The binder covers a stretch of β-strands on a YceI family protein from Burkholderiales, a surface where nonpolar side chains lie among charged and polar ones. It is a minibinder of 73 residues, folded into three helices.

Target sequence: MTNPAAWSVDPAHTHIGFSVGHLGLTRTPGVFKRFVARLQFDERNIEASSVTFEVETASIDTALEMRDGHLRGADWFDVEAHPKAVFVSRAVQRGGNDRYVIEGVLSLRGVTLPVMFDAALTGRAVNPWTQAPVVGFEAVATISRSAYGMGAFPGALSDSVRLKIETELTTKNDATQ

Starting binder sequence: MSALSEADKILNGRGPKTKIMEAIDEYFEDMREARKKSGGKDLKEPKKRLWKKFQKAYKKAKKEDEKEEKKKQ

This is the structural model for those sequences.
Amino acid sequence: MTNPAAWSVDPAHTHIGFSVGHLGLTRTPGVFKRFVARLQFDERNIEASSVTFEVETASIDTALEMRDGHLRGADWFDVEAHPKAVFVSRAVQRGGNDRYVIEGVLSLRGVTLPVMFDAALTGRAVNPWTQAPVVGFEAVATISRSAYGMGAFPGALSDSVRLKIETELTTKNDATQ
Amino acid sequence: MSALSEADKILNGRGPKTKIMEAIDEYFEDMREARKKSGGKDLKEPKKRLWKKFQKAYKKAKKEDEKEEKKKQ
Repeated sequence: MTNPAAWSVDPAHTHIGFSVGHLGLTRTPGVFKRFVARLQFDERNIEASSVTFEVETASIDTALEMRDGHLRGADWFDVEAHPKAVFVSRAVQRGGNDRYVIEGVLSLRGVTLPVMFDAALTGRAVNPWTQAPVVGFEAVATISRSAYGMGAFPGALSDSVRLKIETELTTKNDATQ
Repeated sequence: MSALSEADKILNGRGPKTKIMEAIDEYFEDMREARKKSGGKDLKEPKKRLWKKFQKAYKKAKKEDEKEEKKKQ
């Protein structure tokens, strides 16, 4: 068992994603390509764990540049006024076998509201190049875009936005030598 | 990213807890209690009720925090 403070997010294998319903028929997915995440994962005392992530809102990518340009504008993320969206955990609790509830606050477009992520440990591995342990997580939540001031096109786009974060955590070996 | 990220602002440099954060923490405590009582099952009704309770508290807290922020200007 390694030092809990040694776990860190692997940004190369971390995705900050969302999706919104379109016409009740499909969901349009997106990611934020640029982010910073800080994490403390305490396997023995999960309630001592914490997570923070901060995305650059201008880094939104829905795979259609014209849409991404609209999403950066004043009706949506308004990236000139609100360059970052931030989640800060307030509590992490066990919700079942390999399942967790992460309570926190999301600050988005100048509005701060509570969000609860349902998270799951997806598995464990050993990185074949470094021999360091790796753990995988998936976390999901739903938010109301109108509560953050992004309520345009209410007949065409769902108000609910699904958030989906997938991440790999690995150890830092410097402090445990 | 900057040394004074939005996350750091939320966690540090605030002084006393804002009224919005008080309302949020109360909402989480209410939700924890609801999960304990139900064993994590059938949370549709308490989620709806507690969110409405939170929205009322949030609206009041936001007005109070905005009043305090104007005093600092």

All structures and effects here come from computation, and none from experiment. Each design mutates the incumbent, the best binder so far, and is judged against it.

## Position 24

What does I24V do in helix 2? Predicted binding is essentially unchanged, and the starting binder remains the incumbent. Isoleucine lies against the target's V105, L113 and P114. Valine, one carbon smaller, gives up L113 but keeps the others, so that extra reach appears dispensable.

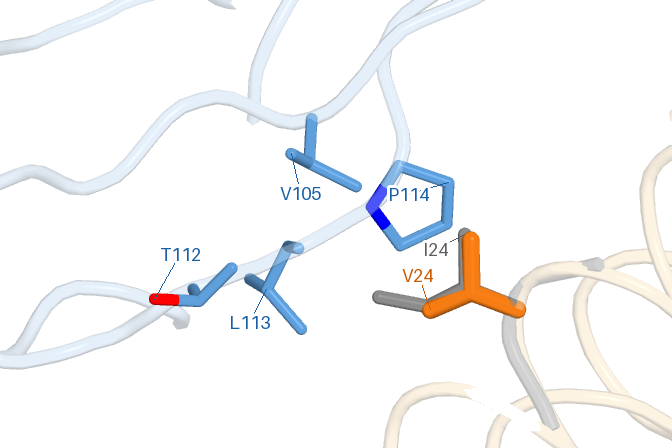
I24V beside target V105, T112, L113 and P114, with the old side chain gray, the new one orange and target residues blue. Only one of the repeated predictions is pictured each time, with dashes for its possible hydrogen bonds; only those that persist from model to model count as bonds in the text.

## Positions 7, 21, 24 and 58

How does a design with A7I, M21Y, I24W and Y58L fare? It comes out far behind in the prediction. I7 gains packing on the target's V86, V88, V105 and S107, and Y21 hydrogen-bonds to target R90 where methionine rested against it. However, W24 retains only target P114, L58 loses target L113, and the binder shifts. Tryptophan may be too bulky here, though no mutation can be singled out.

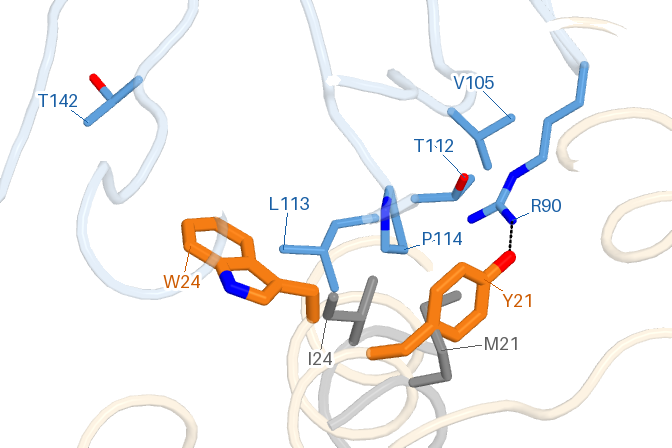
I24W and M21Y near target R90, V105, L113 and P114, with the old binder laid onto the new pose.

## Positions 7, 8, 32 and 35

What follows from A7Y, D8Q, R32S and R35H? Together they are predicted to weaken binding. Y7 reaches target S107, and Q8 trades a salt bridge with target R38 for contact with V88. In helix 2, both arginines' salt bridges to target E103 disappear, as does the hydrogen bond from R35 to target Q93. Serine and histidine are shorter and lack a dependable positive charge, which plausibly contributes to the loss.

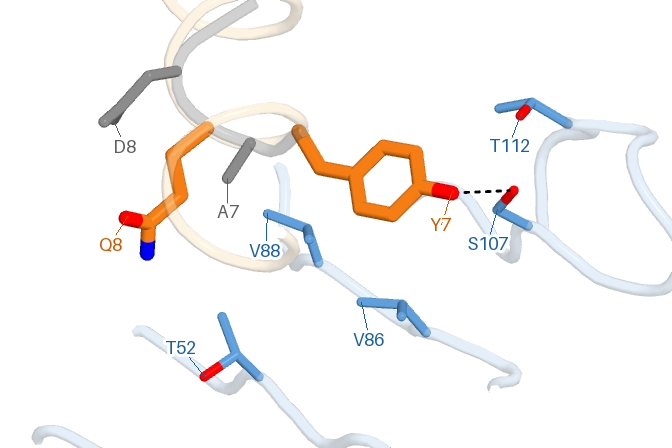
A7Y and D8Q near target T52, V86, V88 and S107, with the old binder laid onto the new pose.

## Positions 5, 7, 28 and 32

What happens with S5H, A7W, F28S and R32Q? Predicted binding is much weaker, and the binder cannot be placed reliably. In the incumbent, S5 and A7 only graze the target, whereas F28 covers target E103, G104, P114 and M116, and R32 pairs with E103. Removing both the ring and the charge is a likely cause, but the new contacts are unknown.

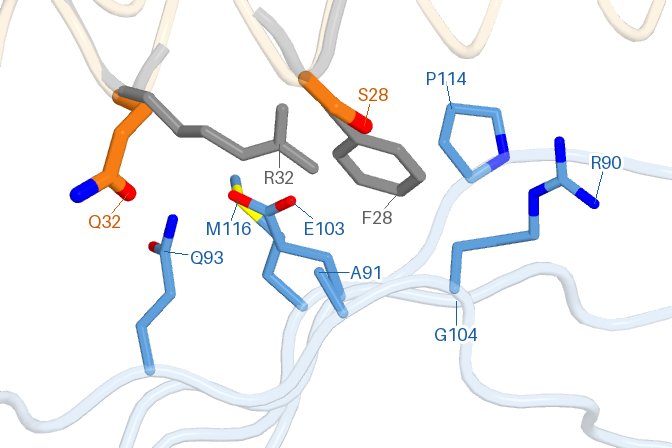
F28S and R32Q near target Q93, E103, G104, P114 and M116, with the variant laid onto the earlier design's pose.

## Position 54

What is the effect of F54S in helix 3? This mutation is predicted to impair binding. Phenylalanine covers the target's L113 and P114, while the small, polar serine makes no lasting contact. The binder's W51 picks up L113, apparently without making up for the ring, and its D8 loses the salt bridge to target R38.

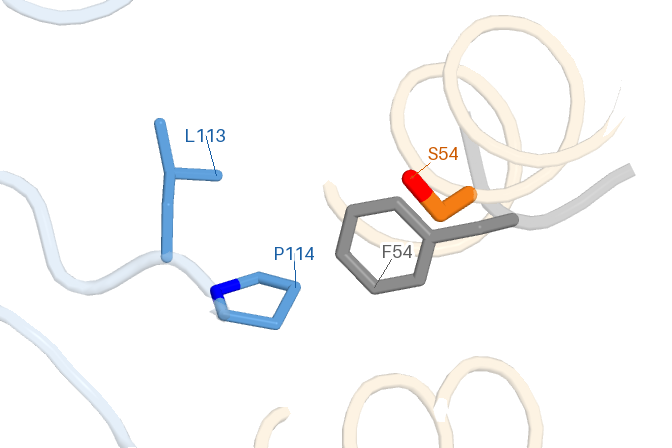
F54S beside target L113 and P114.

## Positions 28 and 54

Can F28M and F54W stand in for the two phenylalanines? The pair falls far behind in the prediction, with no trustworthy placement on the target. Both original rings rest on target P114. Methionine is flexible and lacks a flat face, while tryptophan needs more room. Either could be responsible, and the result suggests that nonpolar character alone is insufficient.

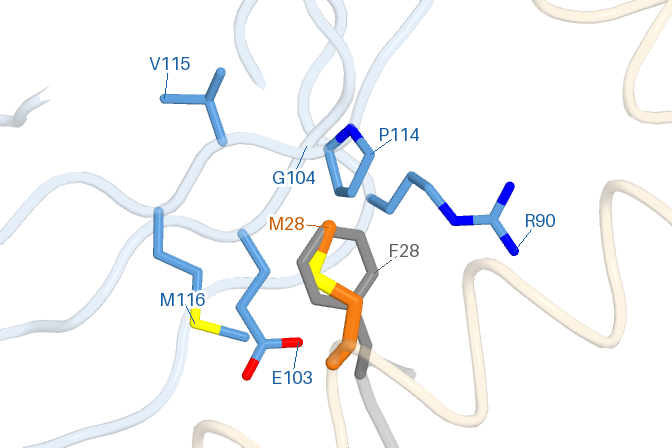
F28M beside target E103, G104, P114 and M116.

## Position 58

What does Y58F change in helix 3? The prediction puts it about level with the incumbent, which stays. Both rings lie on target L113, so the tyrosine hydroxyl seems to add little to this nonpolar contact.

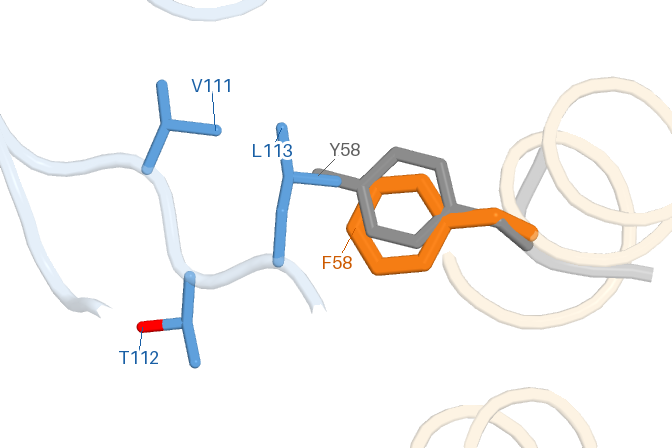
Y58F beside target V111, T112 and L113.

## Positions 11, 25, 28 and 35

Where do L11Y, D25Q, F28T and R35F leave the binder? They are predicted to weaken binding greatly, and its position becomes uncertain. They enlarge the side chain on target V88, remove the charges that pair with target R90 and E103, and take away the F28 ring. Every design replacing F28 has lost a reliable pose, which points to that ring, although it is never mutated alone.

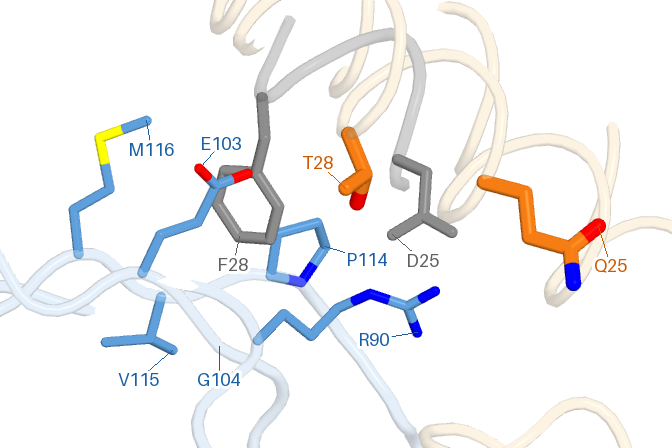
F28T and D25Q near target R90, E103, G104 and P114.

## Position 32

How does R32H fare by itself? It comes out behind in the prediction. Arginine lies along the target's Q93 and E103 and forms a salt bridge with the latter. Histidine, shorter and mostly neutral, merely brushes Q93. This single mutation supports the inference that reach and positive charge matter here.

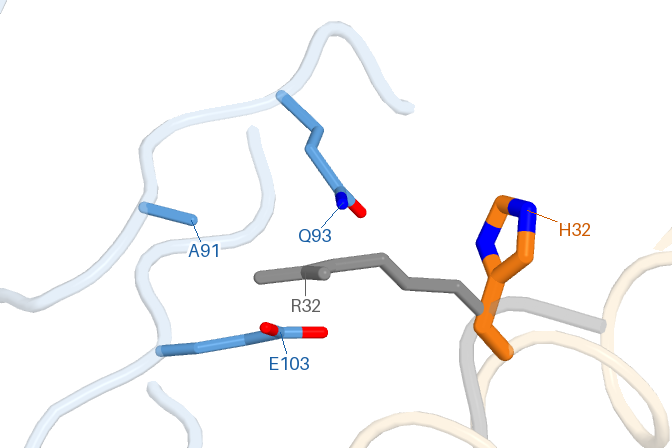
R32H beside target A91, Q93 and E103.

## Positions 2, 6, 8 and 24

What comes of S2P, E6L, D8E and I24A? Predicted binding is weaker. Position 2 makes no stable contact before or after, and L6 loses glutamate's faint contacts. E8 keeps the negative charge but not the salt bridge to target R38. A24 holds only target P114, giving up L113 and the V105 contact that valine preserved. Alanine may be too small, but the other mutations could share the cost.

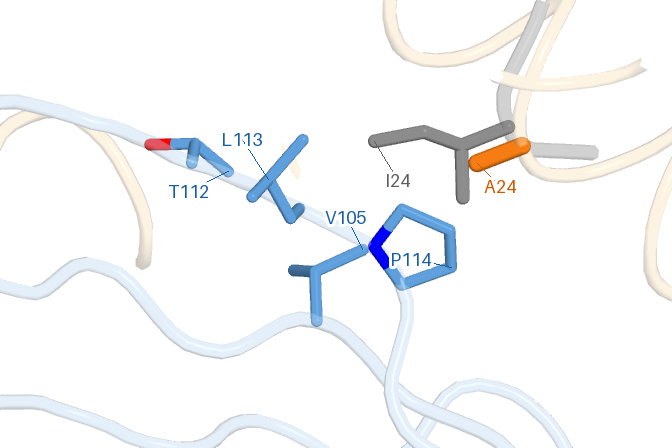
I24A beside target V105, L113 and P114.

## Position 54 with threonine

What about F54T? It is predicted to weaken binding. Threonine keeps target P114 but loses L113. The binder's W51 takes up L113, and its Y58 gains packing on target V111 and a hydrogen bond to the T112 backbone, while binder R32 packs less on target E103. With serine also trailing, a broad nonpolar side chain seems worth more here than these gains nearby.

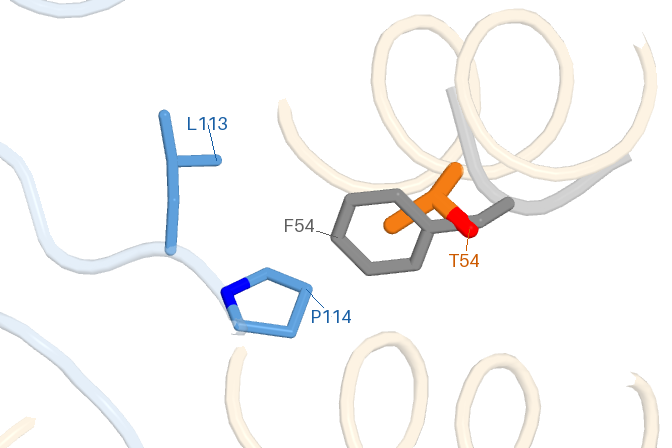
F54T beside target L113 and P114.

## Positions 3, 4, 5 and 10

What do A3P, L4F, S5E and I10M do in helix 1? They are predicted to improve binding, and this design becomes the incumbent. Positions 3 and 4 previously had no steady hold on the target. Now P3 rests on target K84 and V86, and F4 covers target T52, V86 and V88. E5 makes no stable contact, and M10 meets target T112 where isoleucine met V88.

The binder shifts, bringing its A7 onto target V88 and its K47 into a salt bridge with target D118. Binder D8 loses target R38, and I24 loses target V105. Covering the exposed valines probably outweighs those losses, though the credit belongs to the set.

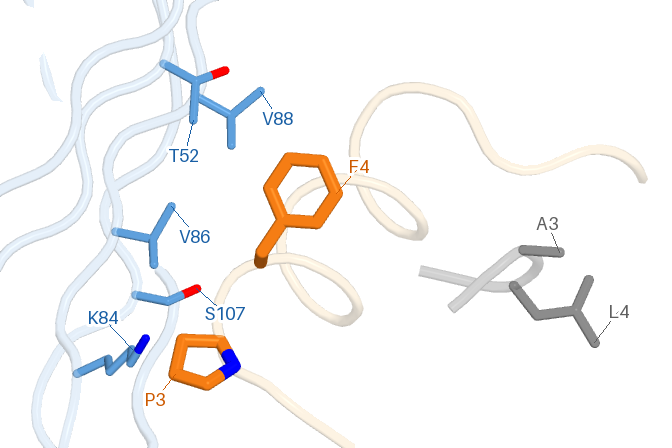
L4F and A3P near target T52, K84, V86 and V88, with the old binder laid onto the new pose.

## Position 11

What does L11A do on this background? Predicted binding is stronger, and the mutation is carried forward. Leucine touches the target's V88, R90 and V105, and alanine keeps both valines. Meanwhile binder E6 gains target T112, M10 gains target V105, and N12 hydrogen-bonds to the backbone of target S89. The smaller side chain may let helix 1 settle closer to the strands.

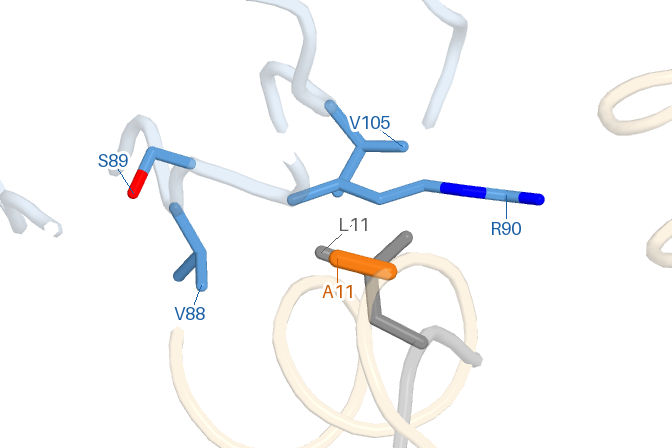
L11A beside target V88, S89, R90 and V105.

## Positions 4, 6, 11 and 24

How do F4L, E6D, A11K and I24L compare? They are predicted to impair binding severely. L4 keeps only target V86, losing T52 and V88, and the shorter D6 loosens from target T112. K11 gives up alanine's packing and brings a positive charge near target R90, while binder N12 and R35 lose their hydrogen bonds. L24 regains target V105, apparently too little to offset the loosening of helix 1.

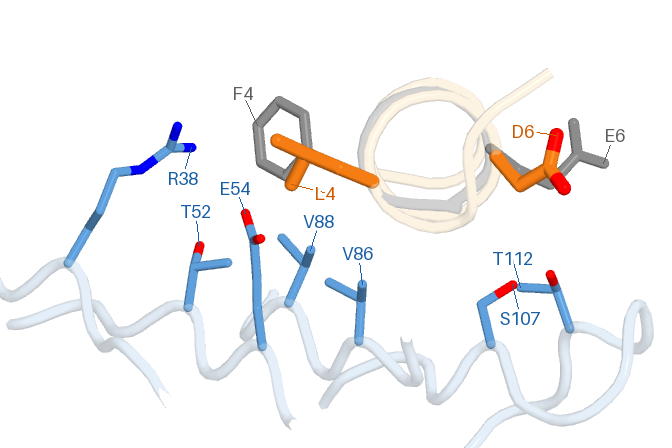
F4L and E6D near target T52, V86, V88 and T112.

## Positions 3 and 11

What is the result of P3I with A11F? The design comes out behind in the prediction. I3 meets target T52 and E54 in place of V86, and F11 lies on target R90 in place of V88 and V105. Binder F4 leaves target V86 and V88 and picks up R38. Bulk at position 11 may push the helix off the valines, consistent with L11A, though P3I could contribute.

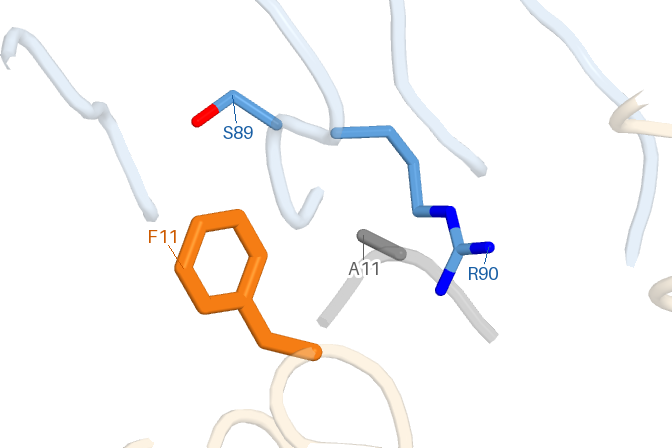
A11F near target S89 and R90, with the old binder laid onto the new pose.

## Positions 10 and 47

What do M10L and K47Y bring? They are predicted to strengthen binding, and both join the incumbent. L10 keeps methionine's contacts with target V105 and T112 using a less flexible side chain. In helix 3, Y47 exchanges the salt bridge with target D118 for packing on M116, while binder F28 trades target M116 for V115. Binder K17 also no longer sits near the like-charged target R90. Better nonpolar packing is a plausible explanation, but neither mutation is tested alone.

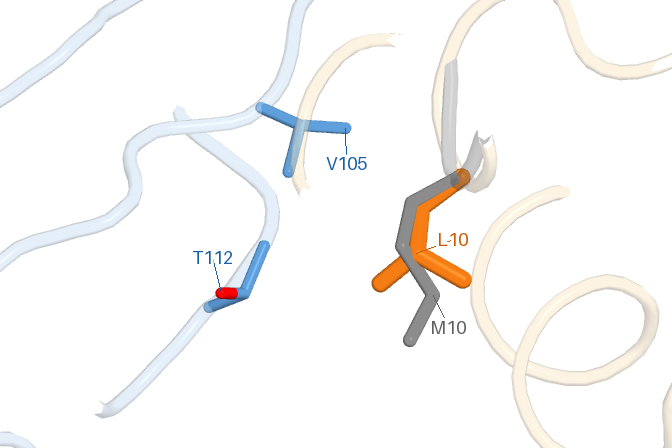
M10L beside target V105 and T112.

## Positions 12 and 50

What happens with N12E and L50N? Predicted binding is far weaker, so the incumbent stands. E12 loses the hydrogen bond to the target's S89 backbone, which asparagine's amide can donate and a charged glutamate cannot. The binder shifts: P3 leaves target V86, and F4 moves from target V86 and V88 to V36, A37 and R38. Position 50 has no steady target contact either way, so contacts do not explain its role.

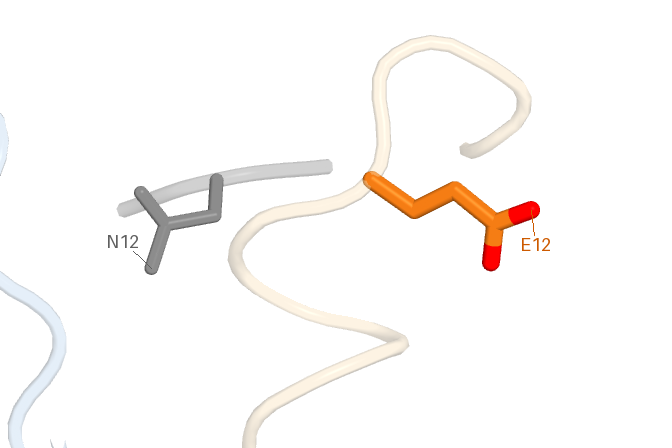
N12E, with the old binder laid onto the new pose and no target residue near enough to be drawn.

## What the target wants

The best design carries A3P, L4F, S5E, I10L, L11A and K47Y. It comes out far ahead of the starting binder in the prediction, with a confidently modelled interface.

Its sequence: MSPFEEADKLANGRGPKTKIMEAIDEYFEDMREARKKSGGKDLKEPYKRLWKKFQKAYKKAKKEDEKEEKKKQ

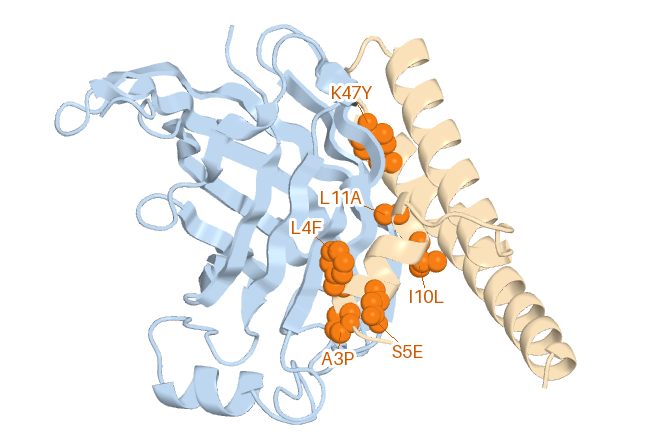
The final complex, with the target pale blue, the binder pale orange and side chains that differ from the start as orange spheres.

The predictions favor a helix 1 that fits closely over the target's V86, V88 and V105. That fit uses proline at binder position 3, phenylalanine at 4, leucine at 10, a small alanine at 11, and an asparagine at 12 that bonds to the target backbone. Only the preference at 11 is isolated by a single mutation.

Around target L113, P114 and M116, they favor aromatic cover from binder F28, Y47 and F54, with Y27 and W51 alongside. Position 58 accepts tyrosine or phenylalanine, and on the starting binder position 24 accepts isoleucine or valine. At the polar edge, they favor long, positive arginines at 32 and 35 facing target E103, with binder D25 opposite target R90.

The changes to avoid, as modelled, are small polar residues at 54, histidine at 32 and bulk at 11. Replacing F28 or N12 also looks risky, though that evidence comes from combined mutations.